Designing a nanobody against a bacterial DUF3168 domain-containing protein

Target sequence: MLNELRDSITSDLTTAGIKALGYIGEVITPPCALVVPSEPYLKRPDATERIPFRKVKANVDVLLLVPREGGEKAAAALIDDLIEDAYRALNQNHDIKAASRPGVVTVSGSKYVGSVLSIEALAEEP

Starting nanobody, numbered sequentially rather than by an antibody scheme: QVQLVESGGGLVQAEGSLRLSCLVSGDIFGISNLGWYRQAPGKQREFVARINPLGSTDYADSVRGRFTISKDNSKKTLYLQMGSLQPEDTAVYYCRLGLWGGYWGQGTQVTVSS

Backbone model:
């Protein structure tokens, strides 16, 4: 169930031509999308929410990364383009709750510009 | 292979302060959701605080305003600054790296005496 959610998100990104990683290796080659669990990963629906019986909310983050080369304008354009591409790729099959303000992400001493797309899905109660 | 090593636990008087550290091996530190959890004897492990790759933080209601999560990317170290400690904060504290499969440290004991 949760594997299927992760794989579905990764597949939709890859189908749209976005390099997507479900597991983190030592080689990060932006532009790319990293599919990781959010926190809380599983959440019970609020009592006022109309959610099917025995379902819970699963939360997954998609961390988008672009290079910082070329200065502020170039990085801003790159991350905006990647956000739009990822949004279009995911919005057909997934509930995107938010995209974060772009910011600096440091990996192995290198700095990138990143944004997090927050995805919510219904999953079967464990 | 990812390893997480907590340190900084110990015995402290009520209203005291303590700073926990978690050293993370591997280059994935900067792209990971990181957090602190705690477990008191006979209770379920509970969420304390988290920080994402962009520096966004969140806290359990029971510690909000008293605890501060932070990280130092150059040292690959996650911190939890705990202030205004109370006896109910007594627990083993674990750091967590929130990638698939889940990675936990060994835990560090925090004991708050009255």
């Amino acid at each position: 169930m949760l594997n299927e959610l992760r794989d579905s998100i990764t597949s939709d990104l890859t189908t749209a031509g976005i390099k997507a990683l479900g597991y983190i290796g030592e080689v990060i080659t932006p532009p790319c999308a990293l599919v990781v669990p959010s926190e809380p990963y599983l959440k019970r629906p609020d009592a006022t929410e109309r959610i099917p019986f025995r379902k819970v909310k699963a939360n997954v983050d998609v961390l988008l990364l672009v290079p910082r080369e070329g200065g502020e304008k170039a990085a801003a354009a790159l991350i905006d383009d990647l956000i739009e591409d990822a949004y279009r790729a995911l919005n057909q099959n997934h509930d995107i709750k938010a995209a974060s303000r772009p910011g600096v992400v440091t990996v192995s001493g290198s700095k990138y510009v990143g944004s997090v797309l927050s995805i919510e899905a219904l999953a079967e109660e464990p | 292979q990812v390893q997480l090593v907590e340190s900084g636990g110990g015995l402290v008087q009520a209203e005291g302060s303590l700073r926990l550290s978690c050293l993370v091996s591997g280059d994935i530190f900067g792209i990971s959701n990181l957090g602190w959890y705690r477990q008191a004897p006979g209770k379920q492990r509970e969420f304390v605080a988290r920080i994402n790759p962009l520096g966004s933080t969140d806290y359990a209601d029971s510690v909000r305003g008293r605890f501060t999560i932070s990280k130092d990317n150059s040292k690959k170290t996650l911190y939890l600054q705990m202030g205004s400690l109370q006896p109910e904060d007594t627990a083993v504290y674990y750091c967590r790296l929130g990638l698939w499969g889940g990675y936990w440290g060994q835990g560090t004991q925090v004991t708050v005496s009255s």

Nothing here is measured: all structures and effects on binding are a model's predictions.

1. The starting nanobody is the first baseline, and it has no reliable pose from which to read contacts. Is binding lost with Ile31Phe in CDR1 and Trp100Phe in CDR3? Prediction: Yes, binding declines. This design cannot be placed reliably either, so no contact explains the result. Neither change is kept.

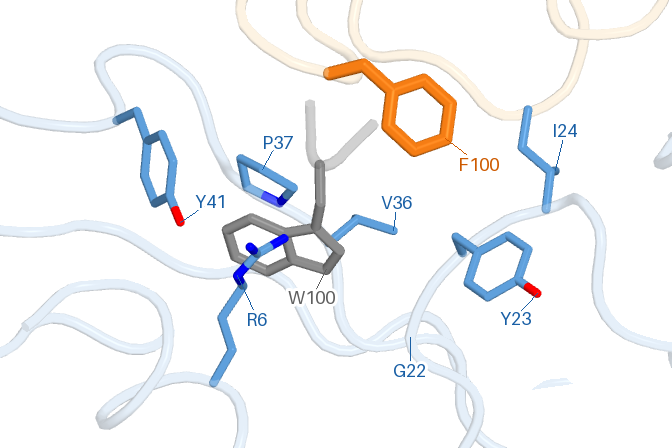
Trp100Phe near target Tyr23, Val36, Pro37 and Tyr41, with the old side chain gray, the new one orange and target residues blue. Dashes in these pictures mark polar contacts in a single prediction; the text goes by what most predictions agree on, which may be fewer bonds.

2. Binder Ile28 in CDR1 and Arg50 in CDR2 likewise have no assignable partners. Are Ile28Trp and Arg50Leu likely to hurt the interaction? Prediction: No, they should help greatly. The nanobody now takes a definite pose, with Trp28 against target Gly22, Tyr23, Ile24, Glu26, Ile28 and Leu34, and Leu50 against target Glu39. A broad indole plausibly anchors the binder on that largely nonpolar patch, though the two changes share the credit. This design becomes the baseline.

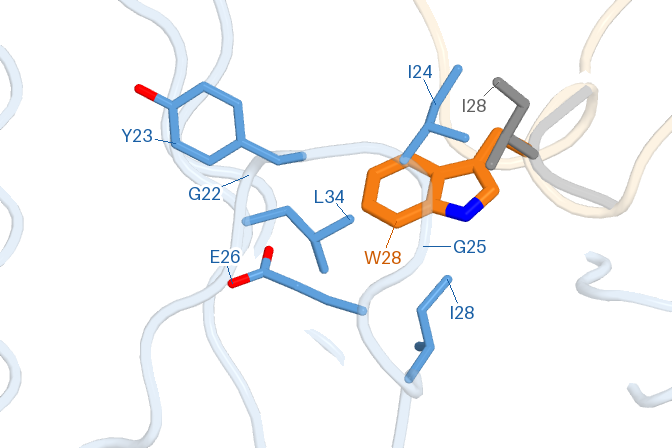
Binder Ile28Trp with target Gly22 through Glu26, Ile28 and Leu34.

3. Binder Leu50 rests on target Glu39, and Leu99 in CDR3 on target Ile24. What verdict describes the binding consequence of Leu50Ile with Leu99Ile? Prediction: Decline. Both isoleucines keep the same partners, so the contacts leave this unexplained. Branching nearer the backbone may fit less well at one site or both. The leucines stay.

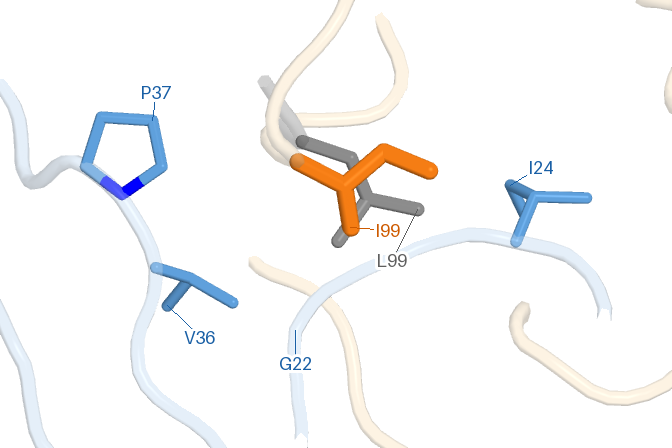
Leu99Ile with target Gly22, Ile24, Val36 and Pro37.

4. In CDR3, Gly98 grazes target Val36 and Pro37, while Tyr103 leans on target Ile24. What would you expect from Gly98Ser with Tyr103Thr? Prediction: Expect much weaker binding. Ser98 only brushes target Pro37 and Glu39, Thr103 has no lasting partner, and binder Trp28 loses target Gly22. Threonine is probably too short to replace the ring against Ile24, although serine may add to the cost. The baseline stands.

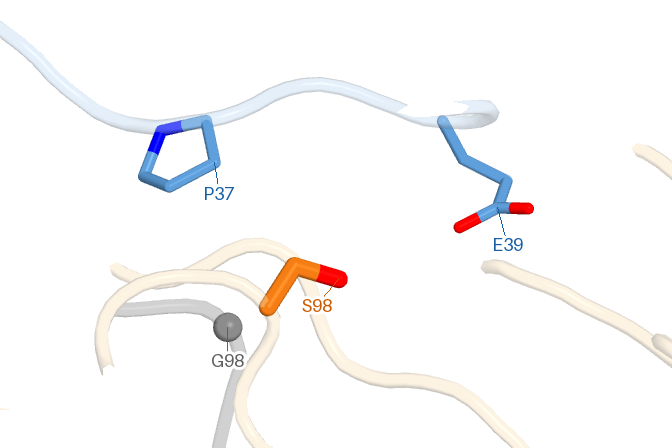
Gly98Ser with target Pro37 and Glu39.

5. Is binding lost with Tyr103Met alone, which puts a flexible chain in place of the ring on target Ile24? Prediction: Yes, binding declines sharply. Met103 still reaches Ile24, but binder Trp28 again loses target Gly22. A nonpolar contact alone seems insufficient; tyrosine's flat, rigid shape may also help seat the neighbouring loops. Tyr103 stays.

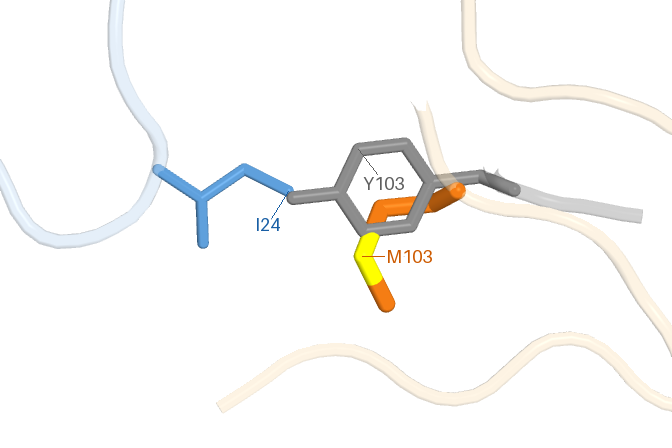
Tyr103Met beside target Ile24.

6. Binder Gly98 has only a glancing contact with target Val36 and Pro37, and Leu99 sits on target Ile24. Are Gly98Leu and Leu99Tyr likely to hurt the interaction? Prediction: No, they should help. Leu98 presses on target Pro37 and Ser38, and Tyr99 spans target Ile24 and Val36. Binder Ile31 gains target Val105, and Trp100 gains target Val60, while binder Trp28, Leu50 and Asn73 loosen from target Gly22, Glu39 and Thr106, respectively. The larger pair probably fills space left open under CDR3. Both changes enter the baseline.

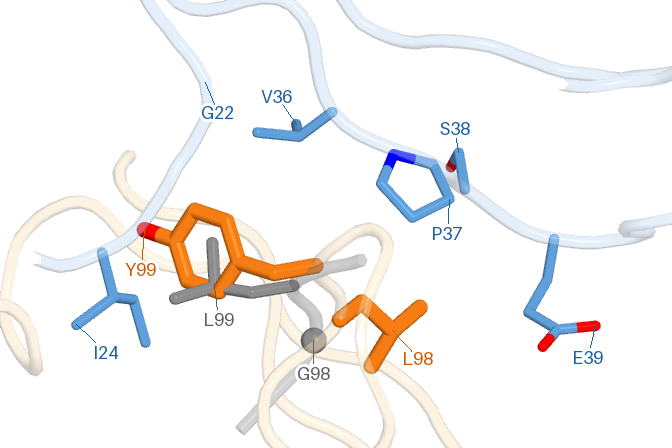
Gly98Leu and Leu99Tyr with target Ile24, Val36, Pro37 and Ser38.

7. In CDR1, Ile31 nestles among target Ile28, Leu34, Leu63, Val105 and Val107. Binder Asn33 hydrogen-bonds to target Asp61 and the backbone of Pro37. What would you expect from Ile31Lys with Asn33Ala? Prediction: Expect far weaker binding. No dependable pose remains. Burying lysine's charge among hydrocarbons is costly, and alanine's side chain cannot form hydrogen bonds, so either change could be responsible. Both are dropped.

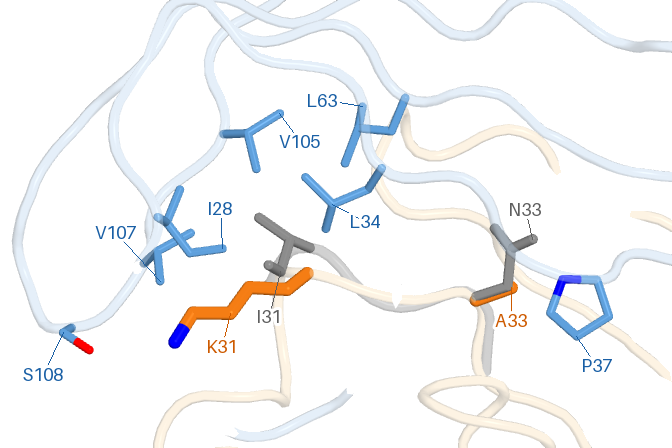
Ile31Lys and Asn33Ala laid onto the earlier pose, with target Ile28, Leu34, Pro37, Leu63, Val105 and Val107.

8. Binder Tyr103 still lies against target Ile24. What does Tyr103Asn do to binding? Prediction: Decline. The drop is large. Asn103 holds no steady contact and binder Ile31 loses target Val105, although Leu50 and Trp100 pick up target Glu39 and Tyr41, respectively. A short polar side chain seems a poor substitute for a ring over isoleucine. The baseline is unchanged.

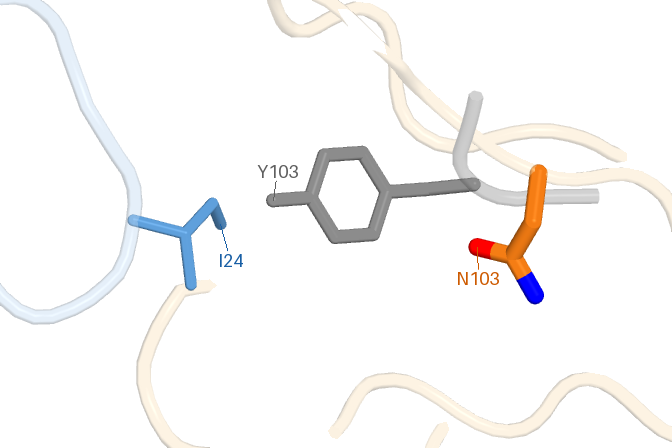
Tyr103Asn beside target Ile24.

9. Binder Ile31 occupies the target's nonpolar cluster around Leu63 and Val105, and Tyr103 covers target Ile24. What would you expect from Ile31Val with Tyr103Phe? Prediction: Expect much weaker binding. Val31 keeps the cluster except Val105, and Phe103 keeps Ile24. Binder Val2, Asp27 and Trp28 lose packing against target Ile24, Ser108 and Glu26, respectively, and new contacts elsewhere do not compensate. Removing just a methyl-sized unit and a hydroxyl may shift the whole fit, though their effects cannot be separated. Neither change is kept.

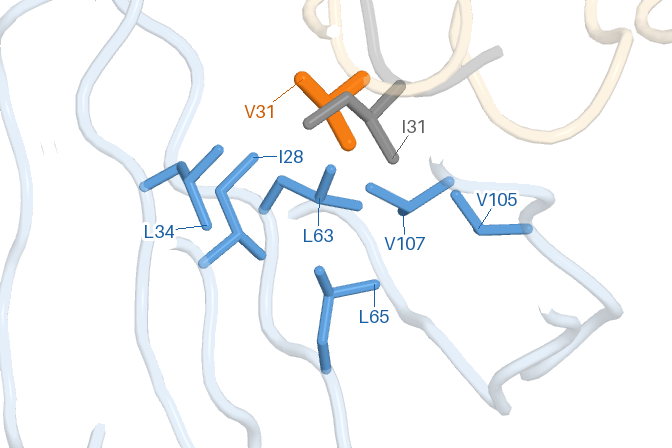
Ile31Val among target Ile28, Leu34, Leu63, Val105 and Val107.

10. Binder Tyr99 bridges target Ile24 and Val36, sharing Ile24 with binder Tyr103. Is binding lost with Tyr99Asn and Tyr103Phe? Prediction: Yes, binding declines. Phe103 retains its partner, but Asn99 only skims target Ile24 and Pro37. CDR1 loses packing against target Glu26, Val105 and Ser108, while gains include a salt bridge from binder Arg96 to target Glu39. The missing ring at 99 plausibly matters, as may the hydroxyl at 103. Both tyrosines stay.

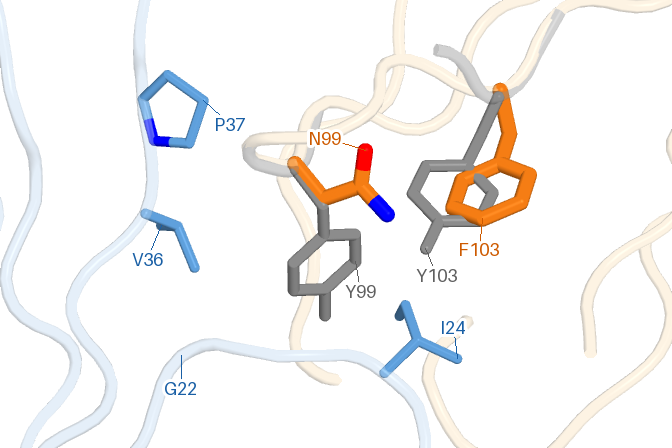
Tyr99Asn and Tyr103Phe with target Gly22, Ile24, Val36 and Pro37.

11. Gly102 in CDR3 makes no consistent contact with the target. Is Gly102Ser likely to hurt the interaction? Prediction: Yes, it likely does. Ser102 finds no partner either, and the salt bridge between binder Arg96 and target Glu39 appears again. These contacts do not explain the decline; perhaps the loop needs glycine's backbone freedom here. Gly102 stays.

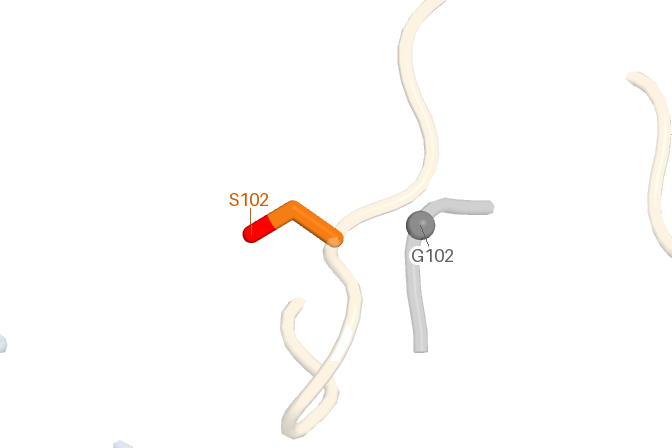
Gly102Ser, with no target residue close enough to draw.

12. In CDR2, Leu50 now lightly touches target Ser38 and Glu39, while Leu54 lies across target Gly103, Val105, Gly114 and Ser115. What verdict describes the effect of Leu50Thr with Leu54Tyr on binding? Prediction: Decline. It is steep, and the model can no longer place the nanobody with confidence. Tyrosine may be too bulky against those strands, or threonine may fit poorly at 50. The baseline stands.

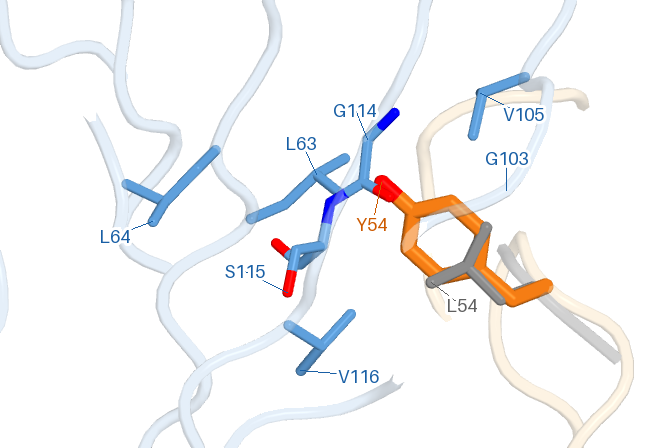
Leu54Tyr laid onto the earlier pose, with target Leu63, Gly103, Val105, Gly114 and Ser115.

13. In CDR1, Asp27 rests against and hydrogen-bonds to target Ser108, and Gly30 grazes target Val105 and Thr106. What would you expect from Asp27Asn with Gly30His? Prediction: Expect far weaker binding. The design has no trustworthy pose. Histidine may crowd a close approach that glycine allows, and the neutral amide may accept serine's hydrogen bond less well. Both changes are discarded.

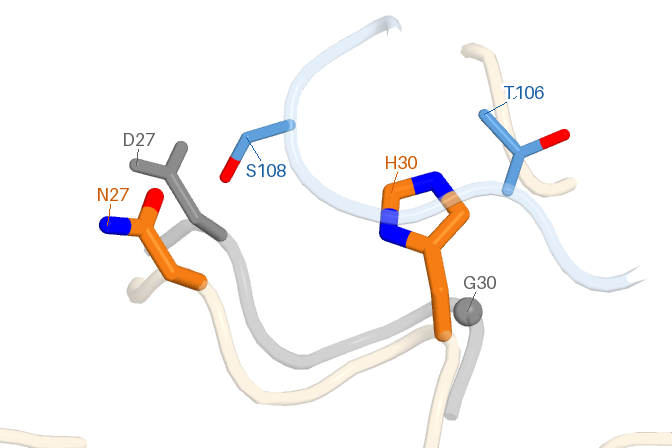
Asp27Asn and Gly30His with target Thr106 and Ser108.

14. Gly101 in CDR3 has no lasting partner on the target. Is binding lost with Gly101Ser? Prediction: No, it improves. Ser101 also makes no steady target contact, so the interface offers no direct explanation. Serine might restrict the loop in a useful shape next to binder Trp100. This design becomes the baseline.

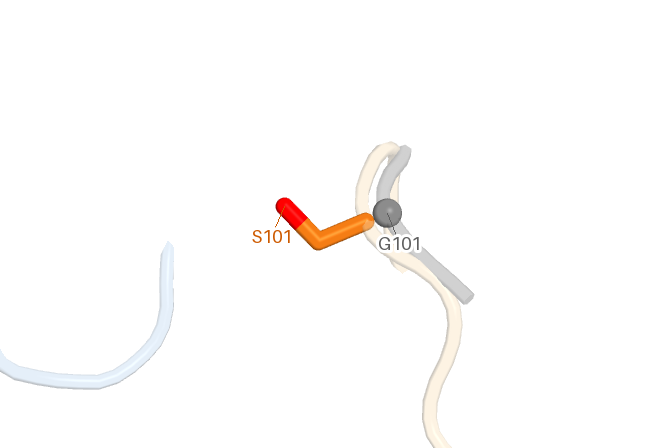
Gly101Ser, with no target residue near enough to show.

15. Binder Ile31 now contacts target Leu63, Val105 and Val107, and Asn33 hydrogen-bonds to target Asp61 and the Pro37 backbone. Are Ile31Thr and Asn33Tyr likely to hurt the interaction? Prediction: Yes, probably severely. Thr31 remains in the nonpolar cluster but misses Val105. Tyr33 meets target Val36 and still bonds to Asp61, but the backbone bond is gone. Among other shifts, binder Leu98 loses its packing against target Pro37 and Ser38. Added polarity at 31 and bulk at 33 may both disturb the fit. Neither is kept.

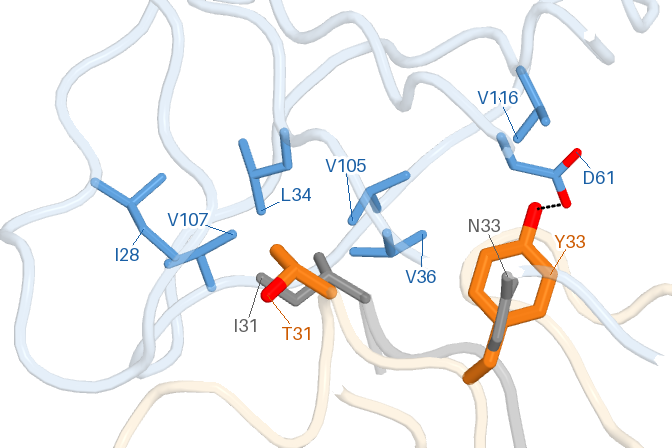
Ile31Thr and Asn33Tyr with target Leu34, Val36, Asp61, Val105 and Val107.

16. Binder Leu98 sits against target Pro37 and Ser38, and Tyr99 against target Ile24 and Val36. What do Leu98Ile and Tyr99Arg do to binding? Prediction: Decline. The loss is large. Ile98 scarcely reaches Pro37. Arg99 keeps Ile24 and hydrogen-bonds to the backbone of target Gly22, but gives up Val36. Contacts also shift in CDR1 and CDR2. The new bond apparently cannot repay the lost packing, and both changes are dropped.

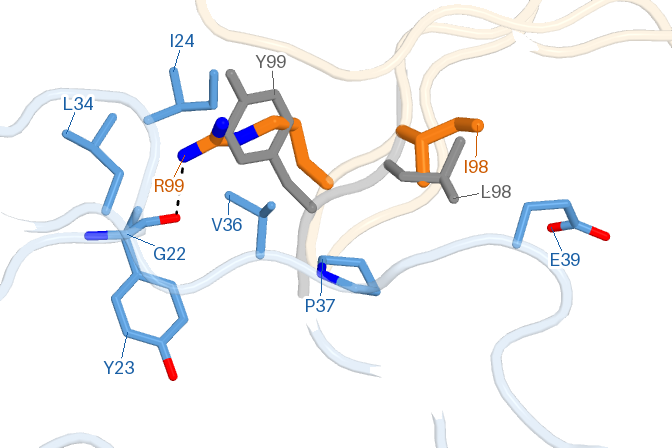
Leu98Ile and Tyr99Arg with target Gly22, Ile24, Val36 and Pro37.

The best overall is design 14, carrying Ile28Trp, Arg50Leu, Gly98Leu, Leu99Tyr and Gly101Ser. It has a confidently modelled interface and is predicted to bind far better than the start.

Its sequence: QVQLVESGGGLVQAEGSLRLSCLVSGDWFGISNLGWYRQAPGKQREFVALINPLGSTDYADSVRGRFTISKDNSKKTLYLQMGSLQPEDTAVYYCRLLYWSGYWGQGTQVTVSS

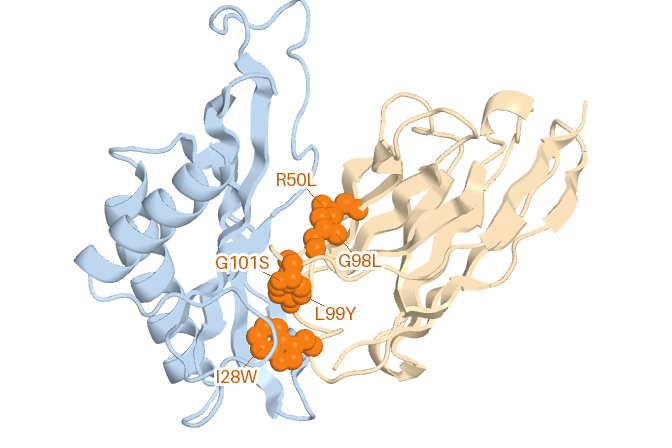
The final complex, with the target pale blue, the binder pale orange and side chains that differ from the start as orange spheres.

The predictions favor aromatic side chains around the target's Ile24 loop: binder Trp28, Tyr99 and Tyr103, with single changes directly supporting Tyr103. Binder Trp100 spreads over target Arg6, Tyr23, Val35 through Pro37, Tyr41 and Val60, and hydrogen-bonds to the Val35 backbone. Closely fitted aliphatic residues are favored alongside them: Ile31 on target Leu63, Val105 and Val107, Leu54 on the target strands near Val105, Leu98 on target Pro37 and Ser38, and Leu50 on target Glu39. Binder Asp27, Asn33 and framework Tyr37 supply hydrogen bonds to target Ser108, Asp61 and Glu39, respectively. Within CDR3, the model prefers serine at 101 and glycine at 102.

The predictions argue against nonaromatic residues at binder position 103. Less certainly, because the changes come in pairs, they disfavor charge or polarity at 31, replacing Asn33, added bulk at 30 or 54, losing the ring at 99, and isoleucine in place of leucine at 50 or 98. An extra salt bridge or hydrogen bond does not by itself improve predicted binding when it comes with lost packing.